The target is an MmcQ/YjbR family DNA-binding protein from Thomasclavelia.

Target sequence: MQQCIDGNPYRTRILDYVAERYQSYPQFPWKSAPEHGTLKTAKGKWYGVIMHIPYRSLGIDVDGMTDVCNLKNRPEFIQELIDYKCFYPAYHMNKTYWFTILLDQKLSWKQLQELIDESYRLVSAGK

Starting minibinder sequence: NEEEAEEELENMMDEYQFSMGQAIESMIAKKKGPEVIKKALEIFKSFMDIVQDYEEDQEDSDVEEVIKLLSEEKQKMEKLAQ

Here is the predicted structure of the unmutated complex.
Amino acid sequence: MQQCIDGNPYRTRILDYVAERYQSYPQFPWKSAPEHGTLKTAKGKWYGVIMHIPYRSLGIDVDGMTDVCNLKNRPEFIQELIDYKCFYPAYHMNKTYWFTILLDQKLSWKQLQELIDESYRLVSAGK
Amino acid sequence: NEEEAEEELENMMDEYQFSMGQAIESMIAKKKGPEVIKKALEIFKSFMDIVQDYEEDQEDSDVEEVIKLLSEEKQKMEKLAQ
């Protein structure tokens, strides 16, 4: 019965990773969207948002919901990154500095981890 | 205390933009009608214009005034969503 315990193991892996590496624990500030968690540095600056949203919110013509993550990066990198496969224009955030990752495991964990680390670094460097 | 105000502004921009987007999605899901949705989109555009103006001229911007303007747009969205 452990074949598919959750709908998106990357969501769990992200939360475990940032807790272990950064002592960063998600906050869930929206009662109407309890699966939307903010990832913050110790100073309270947002470096990530974990969400469960309809595929259609990303422009994907498929019924149902998916897990996604918003992360920050430099604008020039984001412009080259968007492919409408793994990487989408930011959902509900500034599209210049944020982007959305579809957490369907097509992106390798190593690459996802590197993107998380870069988001944290950029936000922490800005103080 | 300009450093503290700049930090507050940066946090507000991320938090308020996300919350306003969620509010609009909720209004659409509740089928609030086209006039309400149009007003909500106008408020959100006004908010994003303020953000864009700040990002284009950060060093010459009055940070306390930008905080005030963003807060006013957030309050308009909250009243519309009630």

Every structure and every change in binding we look at here is a computer prediction, not a measurement.

## Candidate 1

We begin with three edits in the binder's first helix, Glu7Gln/Asp14Trp/Glu25His. The starting design, our current lead, has no reliable placement on the target, so we cannot say what the old residues touch.

Compared with the lead, this binder shows a predicted loss of affinity. It has no reliable placement either, so contacts cannot explain the loss. We keep the starting design.

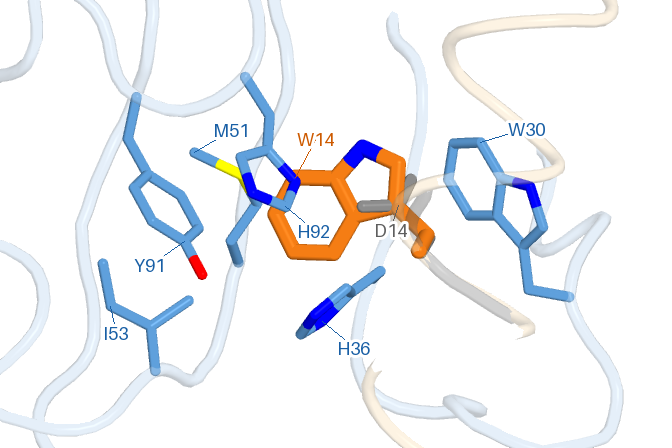
Asp14Trp near target Trp30, His36, Met51 and His92, with the old binder overlaid on the new pose, the old side chain in gray, the new in orange and target residues in blue. Throughout, dashed lines are the polar contacts of just the one model drawn; the description keeps to bonds found in a majority of the models.

## Candidate 2

Next is Glu15Lys, which reverses a charge in helix 1. The glutamate has no partner we can trust.

The variant is predicted to associate less readily than the current lead. Its position on the target remains uncertain, so we have no structural reason, and the edit is dropped.

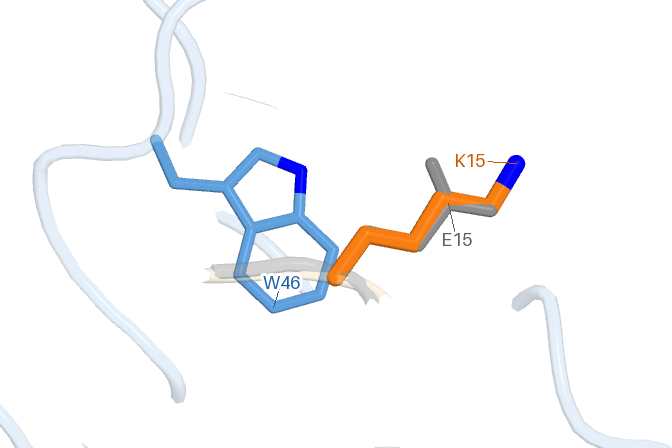
Glu15Lys beside target Trp46.

## Candidate 3

At the same position, Glu15Pro replaces that glutamate with a residue that usually disrupts helices.

Predicted recognition of the target is about the same. The binder still finds no definite pose, so this says little about whether a working interface would tolerate proline. The lead stands.

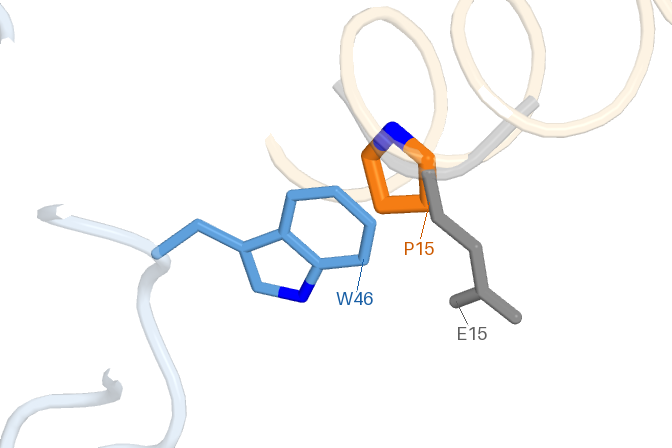
Glu15Pro beside target Trp46.

## Candidate 4

Now we take Gln17His/Gly21Asn, one turn apart on helix 1. Neither old residue has a dependable contact.

This pair is expected to strengthen the complex, and we now have a credible pose. His17 rests against target Met93 and Asn94, and Asn21 against target His92. Together they plausibly give the helix a grip on that loop, though we cannot divide the credit. Both edits carry forward.

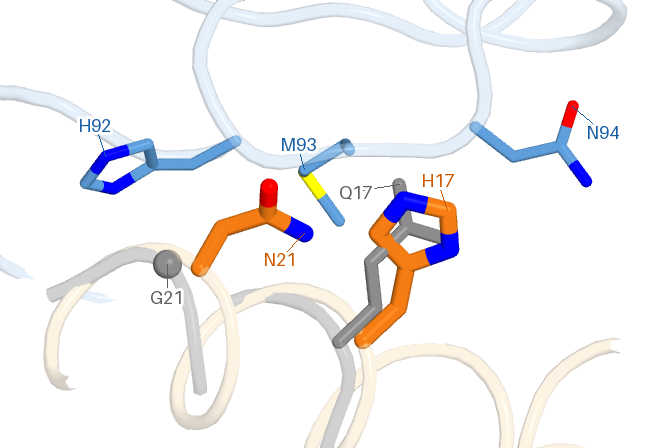
Gln17His/Gly21Asn with target His92, Met93 and Asn94.

## Candidate 5

We return to position 15 with Glu15Val. In the current lead, the glutamate lies against target Trp46.

Relative to that lead, the binder gains predicted affinity. Valine touches the same tryptophan, and the likely advantage is that a small nonpolar side chain suits an aromatic surface better than a charged one. Lysine's earlier showing fits this, although it and proline were tried without a settled pose. Val15 is kept.

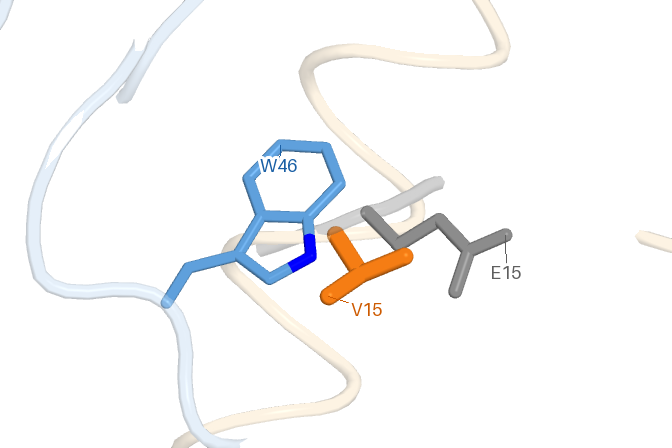
Glu15Val against target Trp46.

## Candidate 6

Asp14Glu lengthens an acidic side chain by one carbon. The aspartate forms a salt bridge with target Lys72, and both hydrogen-bonds to and lies against target Trp98.

In the model, this variant associates less readily than the current lead. Glu14 keeps those interactions and also reaches target Trp46. Elsewhere, binder Glu10 gains a salt bridge to target Lys45, and binder Ser19 a hydrogen bond to target Trp30. But binder Asn11 loses its hold on target Lys45 and Trp46, and binder Phe18 loses Trp46 too. The extra length probably nudges the helix out of its best fit. Asp14 stays.

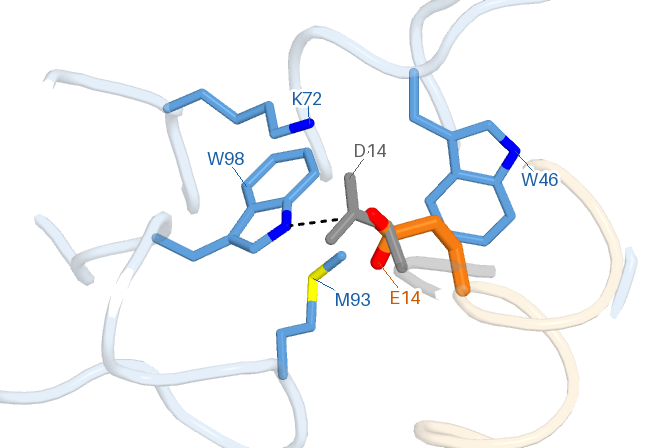
Asp14Glu among target Trp46, Lys72, Met93 and Trp98.

## Candidate 7

Glu10Phe/Asp14His replaces two acids with rings. Glu10 has no lasting target contact, while Asp14 engages target Lys72 and Trp98.

Predicted recognition is far poorer, and the binder no longer docks convincingly. Histidine cannot supply a negative charge for the lysine, which is a plausible cause, but the phenylalanine may contribute. Neither edit is kept.

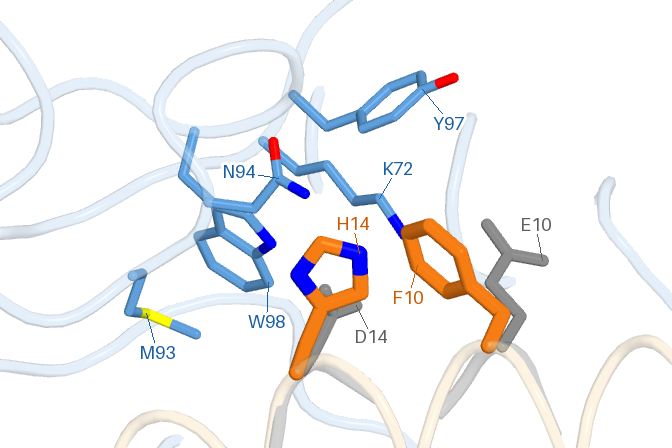
Glu10Phe/Asp14His overlaid on the lead's pose, near target Lys72, Met93, Asn94, Tyr97 and Trp98.

## Candidate 8

Next comes Asn11Ser/Asp14Val. Asn11 sits against target Lys45 and hydrogen-bonds to the backbone of target Trp46. Asp14, again, pairs with target Lys72 and Trp98.

These edits are expected to weaken the complex greatly, and no trustworthy pose remains. Serine may be too short to reach the backbone, and valine can form neither of the aspartate's polar bonds. Either could matter, and we keep the current lead.

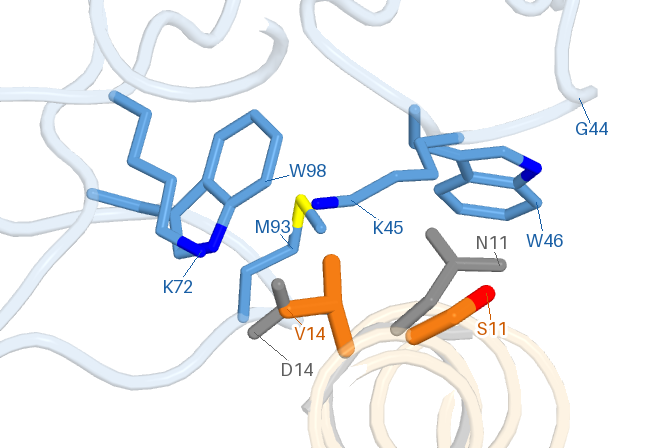
Asn11Ser/Asp14Val overlaid on the lead's pose, near target Lys45, Trp46, Lys72 and Trp98.

## Candidate 9

Asp14Ile changes only the residue that bonds to target Lys72 and Trp98.

Against the current lead, the binder shows a large predicted loss of affinity, and its placement becomes uncertain. This time we can pin the effect on position 14. Despite the neighboring tryptophan, the site appears to need a short carboxylate: glutamate does worse, and the uncharged replacements tried on this lead all come with far worse results. We retain the aspartate.

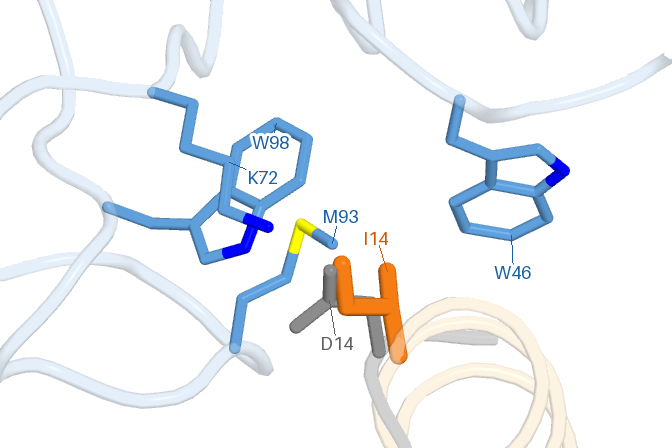
Asp14Ile overlaid on the lead's pose, near target Trp46, Lys72, Met93 and Trp98.

## Candidate 10

Phe18Met takes us to the middle of the interface. The phenylalanine touches target Trp30, Trp46, Val49, Met51, His92 and Met93, and its backbone hydrogen-bonds to that of His92.

The variant is predicted to associate more readily than the current lead. Methionine keeps that packing except for Val49 and gives up the backbone bond, while binder Gln22 gains a hydrogen bond to target His36. A flexible nonpolar chain may fit this largely hydrophobic pocket more comfortably than a rigid ring. Met18 carries forward.

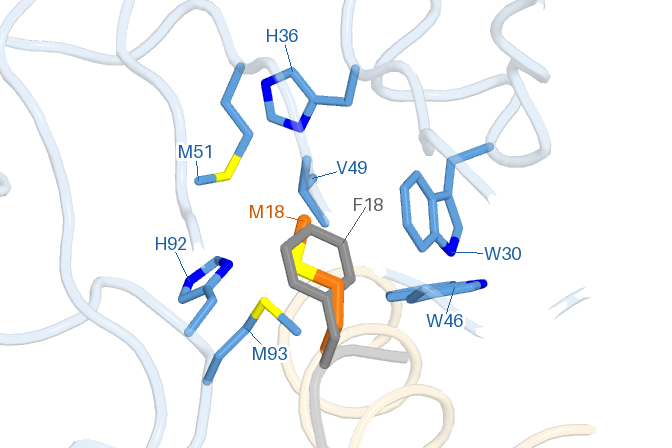
Phe18Met among target Trp30, His36, Trp46, Val49, Met51, His92 and Met93.

## Candidate 11

Further along the helix we have Gln22Val/Ser26Ala. Gln22 lies against target Trp30 and hydrogen-bonds to target His36 and His92. Ser26 only grazes target Ser32.

Predicted recognition improves. Val22 keeps the Trp30 contact without the hydrogen bonds, and Ala26 still just brushes Ser32. Binder Met18 now reaches target His36 and Val49 and leaves His92. Better nonpolar packing may outweigh the lost bonds, and alanine may steady the helix, but the two effects are not separated. We keep both edits.

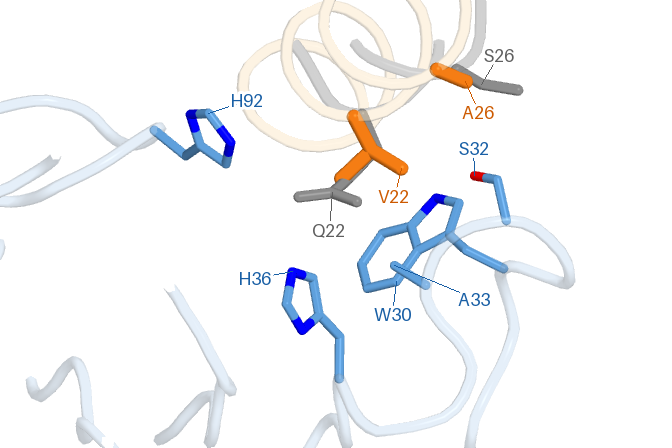
Gln22Val/Ser26Ala with target Trp30, Ser32, Ala33, His36 and His92.

## Candidate 12

Ser19Asp/Ala26Met alters two residues at the rim. Ser19 makes only glancing contact with target Trp30, as Ala26 does with target Ser32.

The pair is expected to weaken the complex substantially, and the binder has no clear pose. A charge beside the tryptophan could be costly, or methionine could crowd the loop around Ser32. We cannot tell which, and both are discarded.

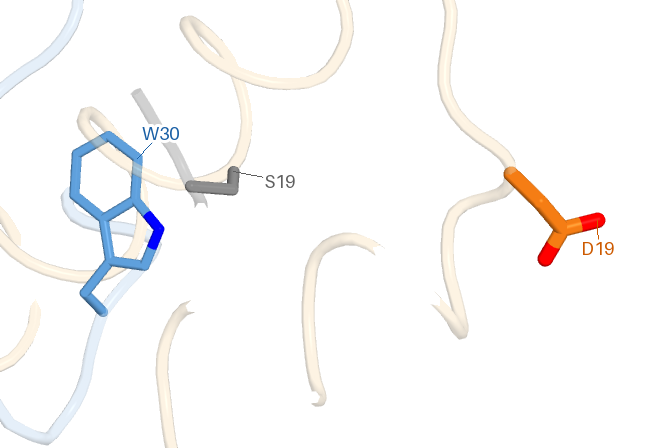
Ser19Asp overlaid on the lead's pose, beside target Trp30.

## Candidate 13

Now consider Glu3Gln/Glu25Asp/Lys32Arg. Binder Glu3 and Lys32, the latter in a loop, make no consistent target contact. Glu25 hydrogen-bonds to target Tyr91 and His92 and also lies against His92.

In comparison with the current lead, this binder shows a gain in predicted affinity. Asp25 keeps only a hydrogen bond to His92, while Gln3 and Arg32 remain clear of the target. The shorter acid may suit the histidine, but the contacts do not really explain the gain, and no edit is isolated. All three go forward.

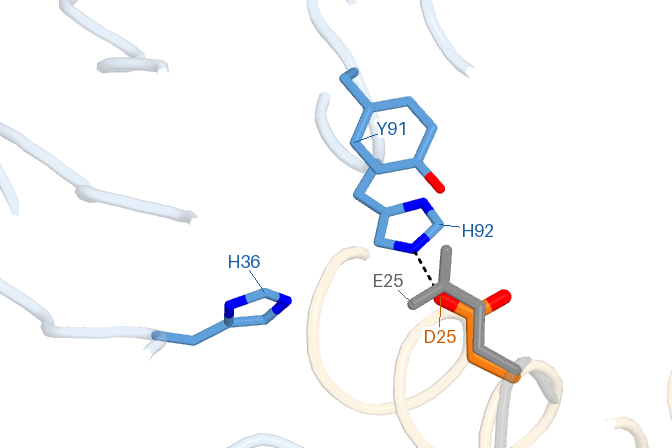
Glu25Asp near target His36, Tyr91 and His92.

## Candidate 14

Glu7Asp/Asp49Glu/Ser71Gln places one edit in each of the binder's helices. Glu7 forms a salt bridge with target Lys45, while binder Asp49 and Ser71 have no regular target partners.

The variant is predicted to associate about as readily as the current lead. Asp7 merely skims target Lys45 and Gly126, and the other two positions stay off the interface. The salt bridge therefore seems dispensable, unless the other edits compensate. The lead is unchanged.

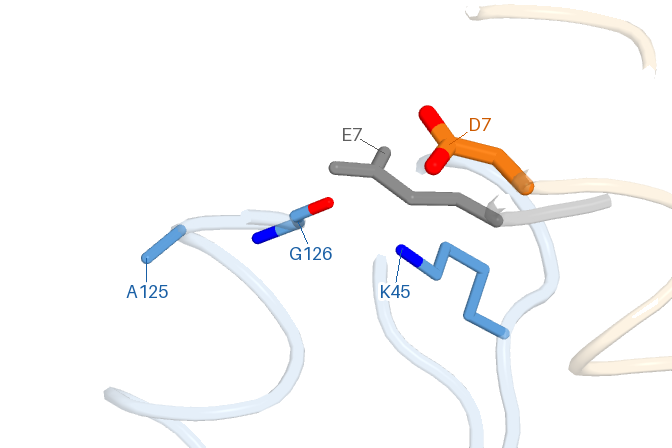
Glu7Asp near target Lys45, Ala125 and Gly126.

## Candidate 15

Glu64Lys reverses a charge in helix 3, where the glutamate has no sustained contact with the target.

Modelled recognition is much poorer. The lysine does not engage the target either, so contacts give no explanation. An effect on the binder's fold or overall charge is possible, but that is conjecture. Glu64 stays.

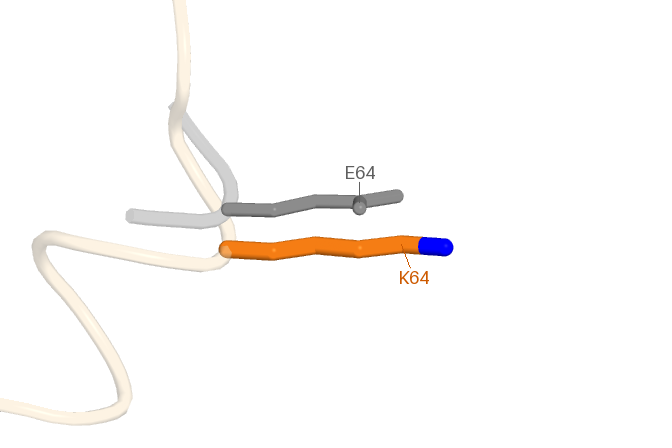
Glu64Lys, with no target residue close enough to show.

## Candidate 16

Ala5Leu/Glu64Lys combines that reversal with a larger side chain early in helix 1. Neither original residue holds on to the target.

The combination is expected to weaken the complex markedly. The new residues also stay off the target, while binder His17 loses its packing against target Asn94. Glu64Lys alone gives a large drop, so we need not blame the leucine, though it evidently brings no rescue. We drop both.

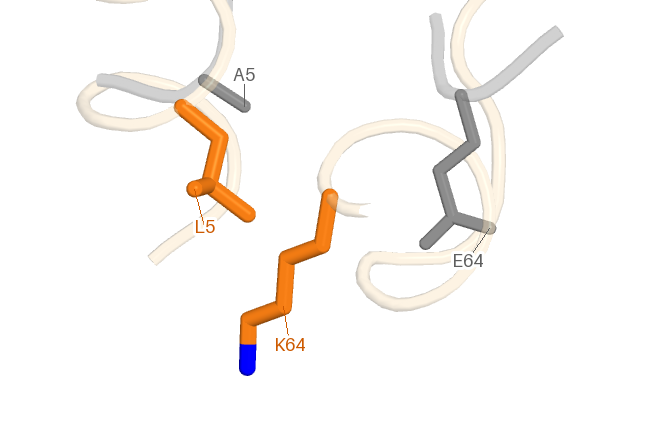
Ala5Leu/Glu64Lys, with no target residue close enough to show.

## Candidate 17

Leu70Val shortens a hydrophobic side chain in helix 3. The leucine has no stable target contact.

Next to the current lead, the binder shows a steep loss of predicted affinity. Val70 stays off the target too, yet the interface shifts: binder Met18 trades target Val49 for His92, and binder Ser19 gains a hydrogen bond to target Trp30. Perhaps leucine supports the helical bundle in a way that the smaller, less helix-friendly valine cannot. We keep Leu70.

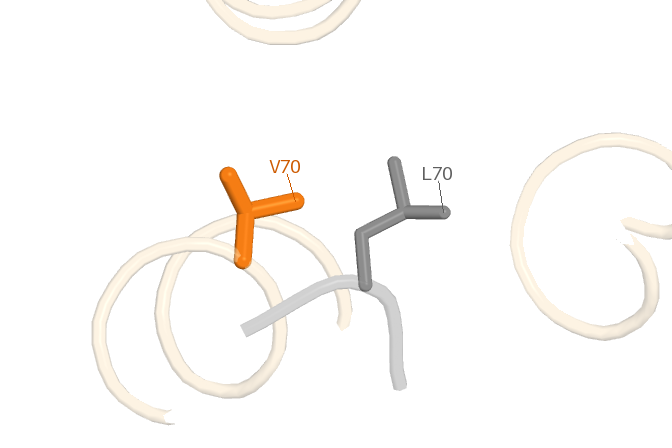
Leu70Val, with no target residue close enough to show.

## Candidate 18

Leu9Ala/Ser71Gln changes helices 1 and 3, at positions with no persistent target contact.

This variant is predicted to associate far less readily than the current lead. Neither new residue engages the target. Binder His17 loses its packing on target Asn94, and binder Ser19 gains a hydrogen bond to target Trp30. Ser71Gln was part of a neutral set earlier, so suspicion falls on Leu9Ala, which may remove internal support for helix 1. That edit is never tested alone, and neither is kept.

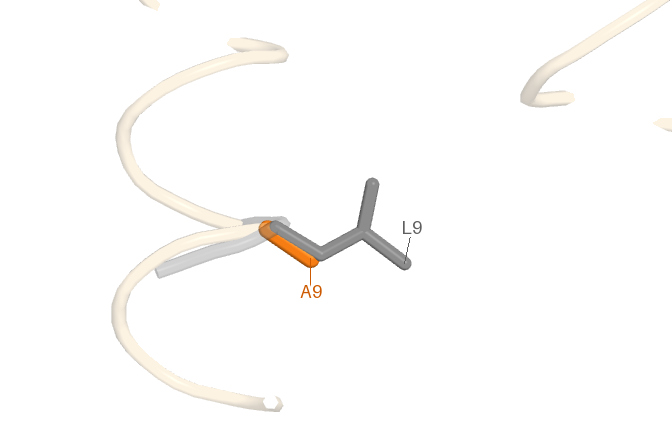
Leu9Ala, with no target residue close enough to show.

## Candidate 19

Here the edits are Gln3Lys/Glu7Leu/Asn21Asp. Gln3 has no steady partner, Glu7 pairs with target Lys45, and Asn21 lies against target His92 and hydrogen-bonds to its backbone.

Predicted recognition is far worse, and the pose is no longer dependable. Aspartate lacks asparagine's hydrogen-bond donor, which could matter if the partner is the backbone carbonyl. Leucine also removes the acid facing Lys45, and Lys3 adds a positive charge. We cannot separate these effects, and the lead stands.

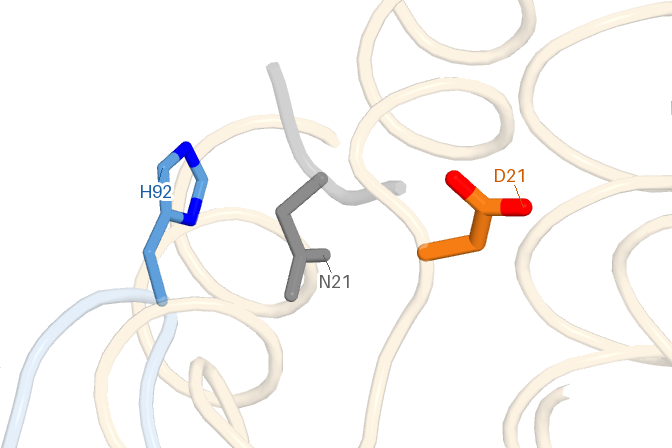
Asn21Asp overlaid on the lead's pose, beside target His92.

## What this target wants

The best design overall is candidate 13, which carries Glu3Gln/Glu15Val/Gln17His/Phe18Met/Gly21Asn/Gln22Val/Glu25Asp/Ser26Ala/Lys32Arg. It is predicted to bind far better than the starting design, with a confidently modelled interface.

Final sequence: NEQEAEEELENMMDVYHMSMNVAIDAMIAKKRGPEVIKKALEIFKSFMDIVQDYEEDQEDSDVEEVIKLLSEEKQKMEKLAQ

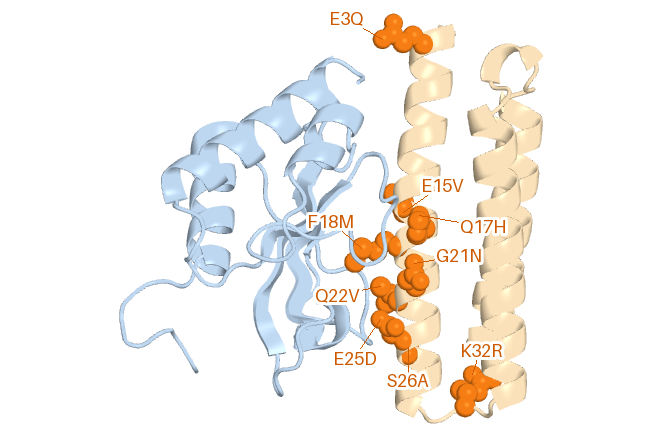
The whole final complex, with the target in pale blue, the binder in pale orange and side chains that differ from the start as orange spheres.

The predictions favor one face of helix 1, with a nonpolar center and polar anchors around it. At the center, they prefer a flexible methionine at binder position 18, among target Trp30, His36, Trp46, Val49, Met51 and Met93. Small hydrophobic residues flank it, with Val15 on target Trp46 and Val22 on target Trp30.

The most clearly supported anchor is binder Asp14, a short acid for target Lys72 and Trp98. Binder Asn11 offers an amide to the backbone of target Trp46, and the salt bridge from binder Glu7 to target Lys45 seems more negotiable. Along the target loop from His92 to Asn94, the favored binder residues are His17, which packs and bonds to the Asn94 backbone, Asn21, which bonds to the His92 backbone, and Asp25, which also bonds to His92. These three arrive in combined edits, so their individual worth is less certain.

The predictions argue against lengthening or neutralizing Asp14. More tentatively, they disfavor new charge at binder positions 19 and 21 and bulk at 26. They also favor preserving binder Leu70, Glu64 and probably Leu9, a reminder that residues away from the target can still matter greatly to predicted binding.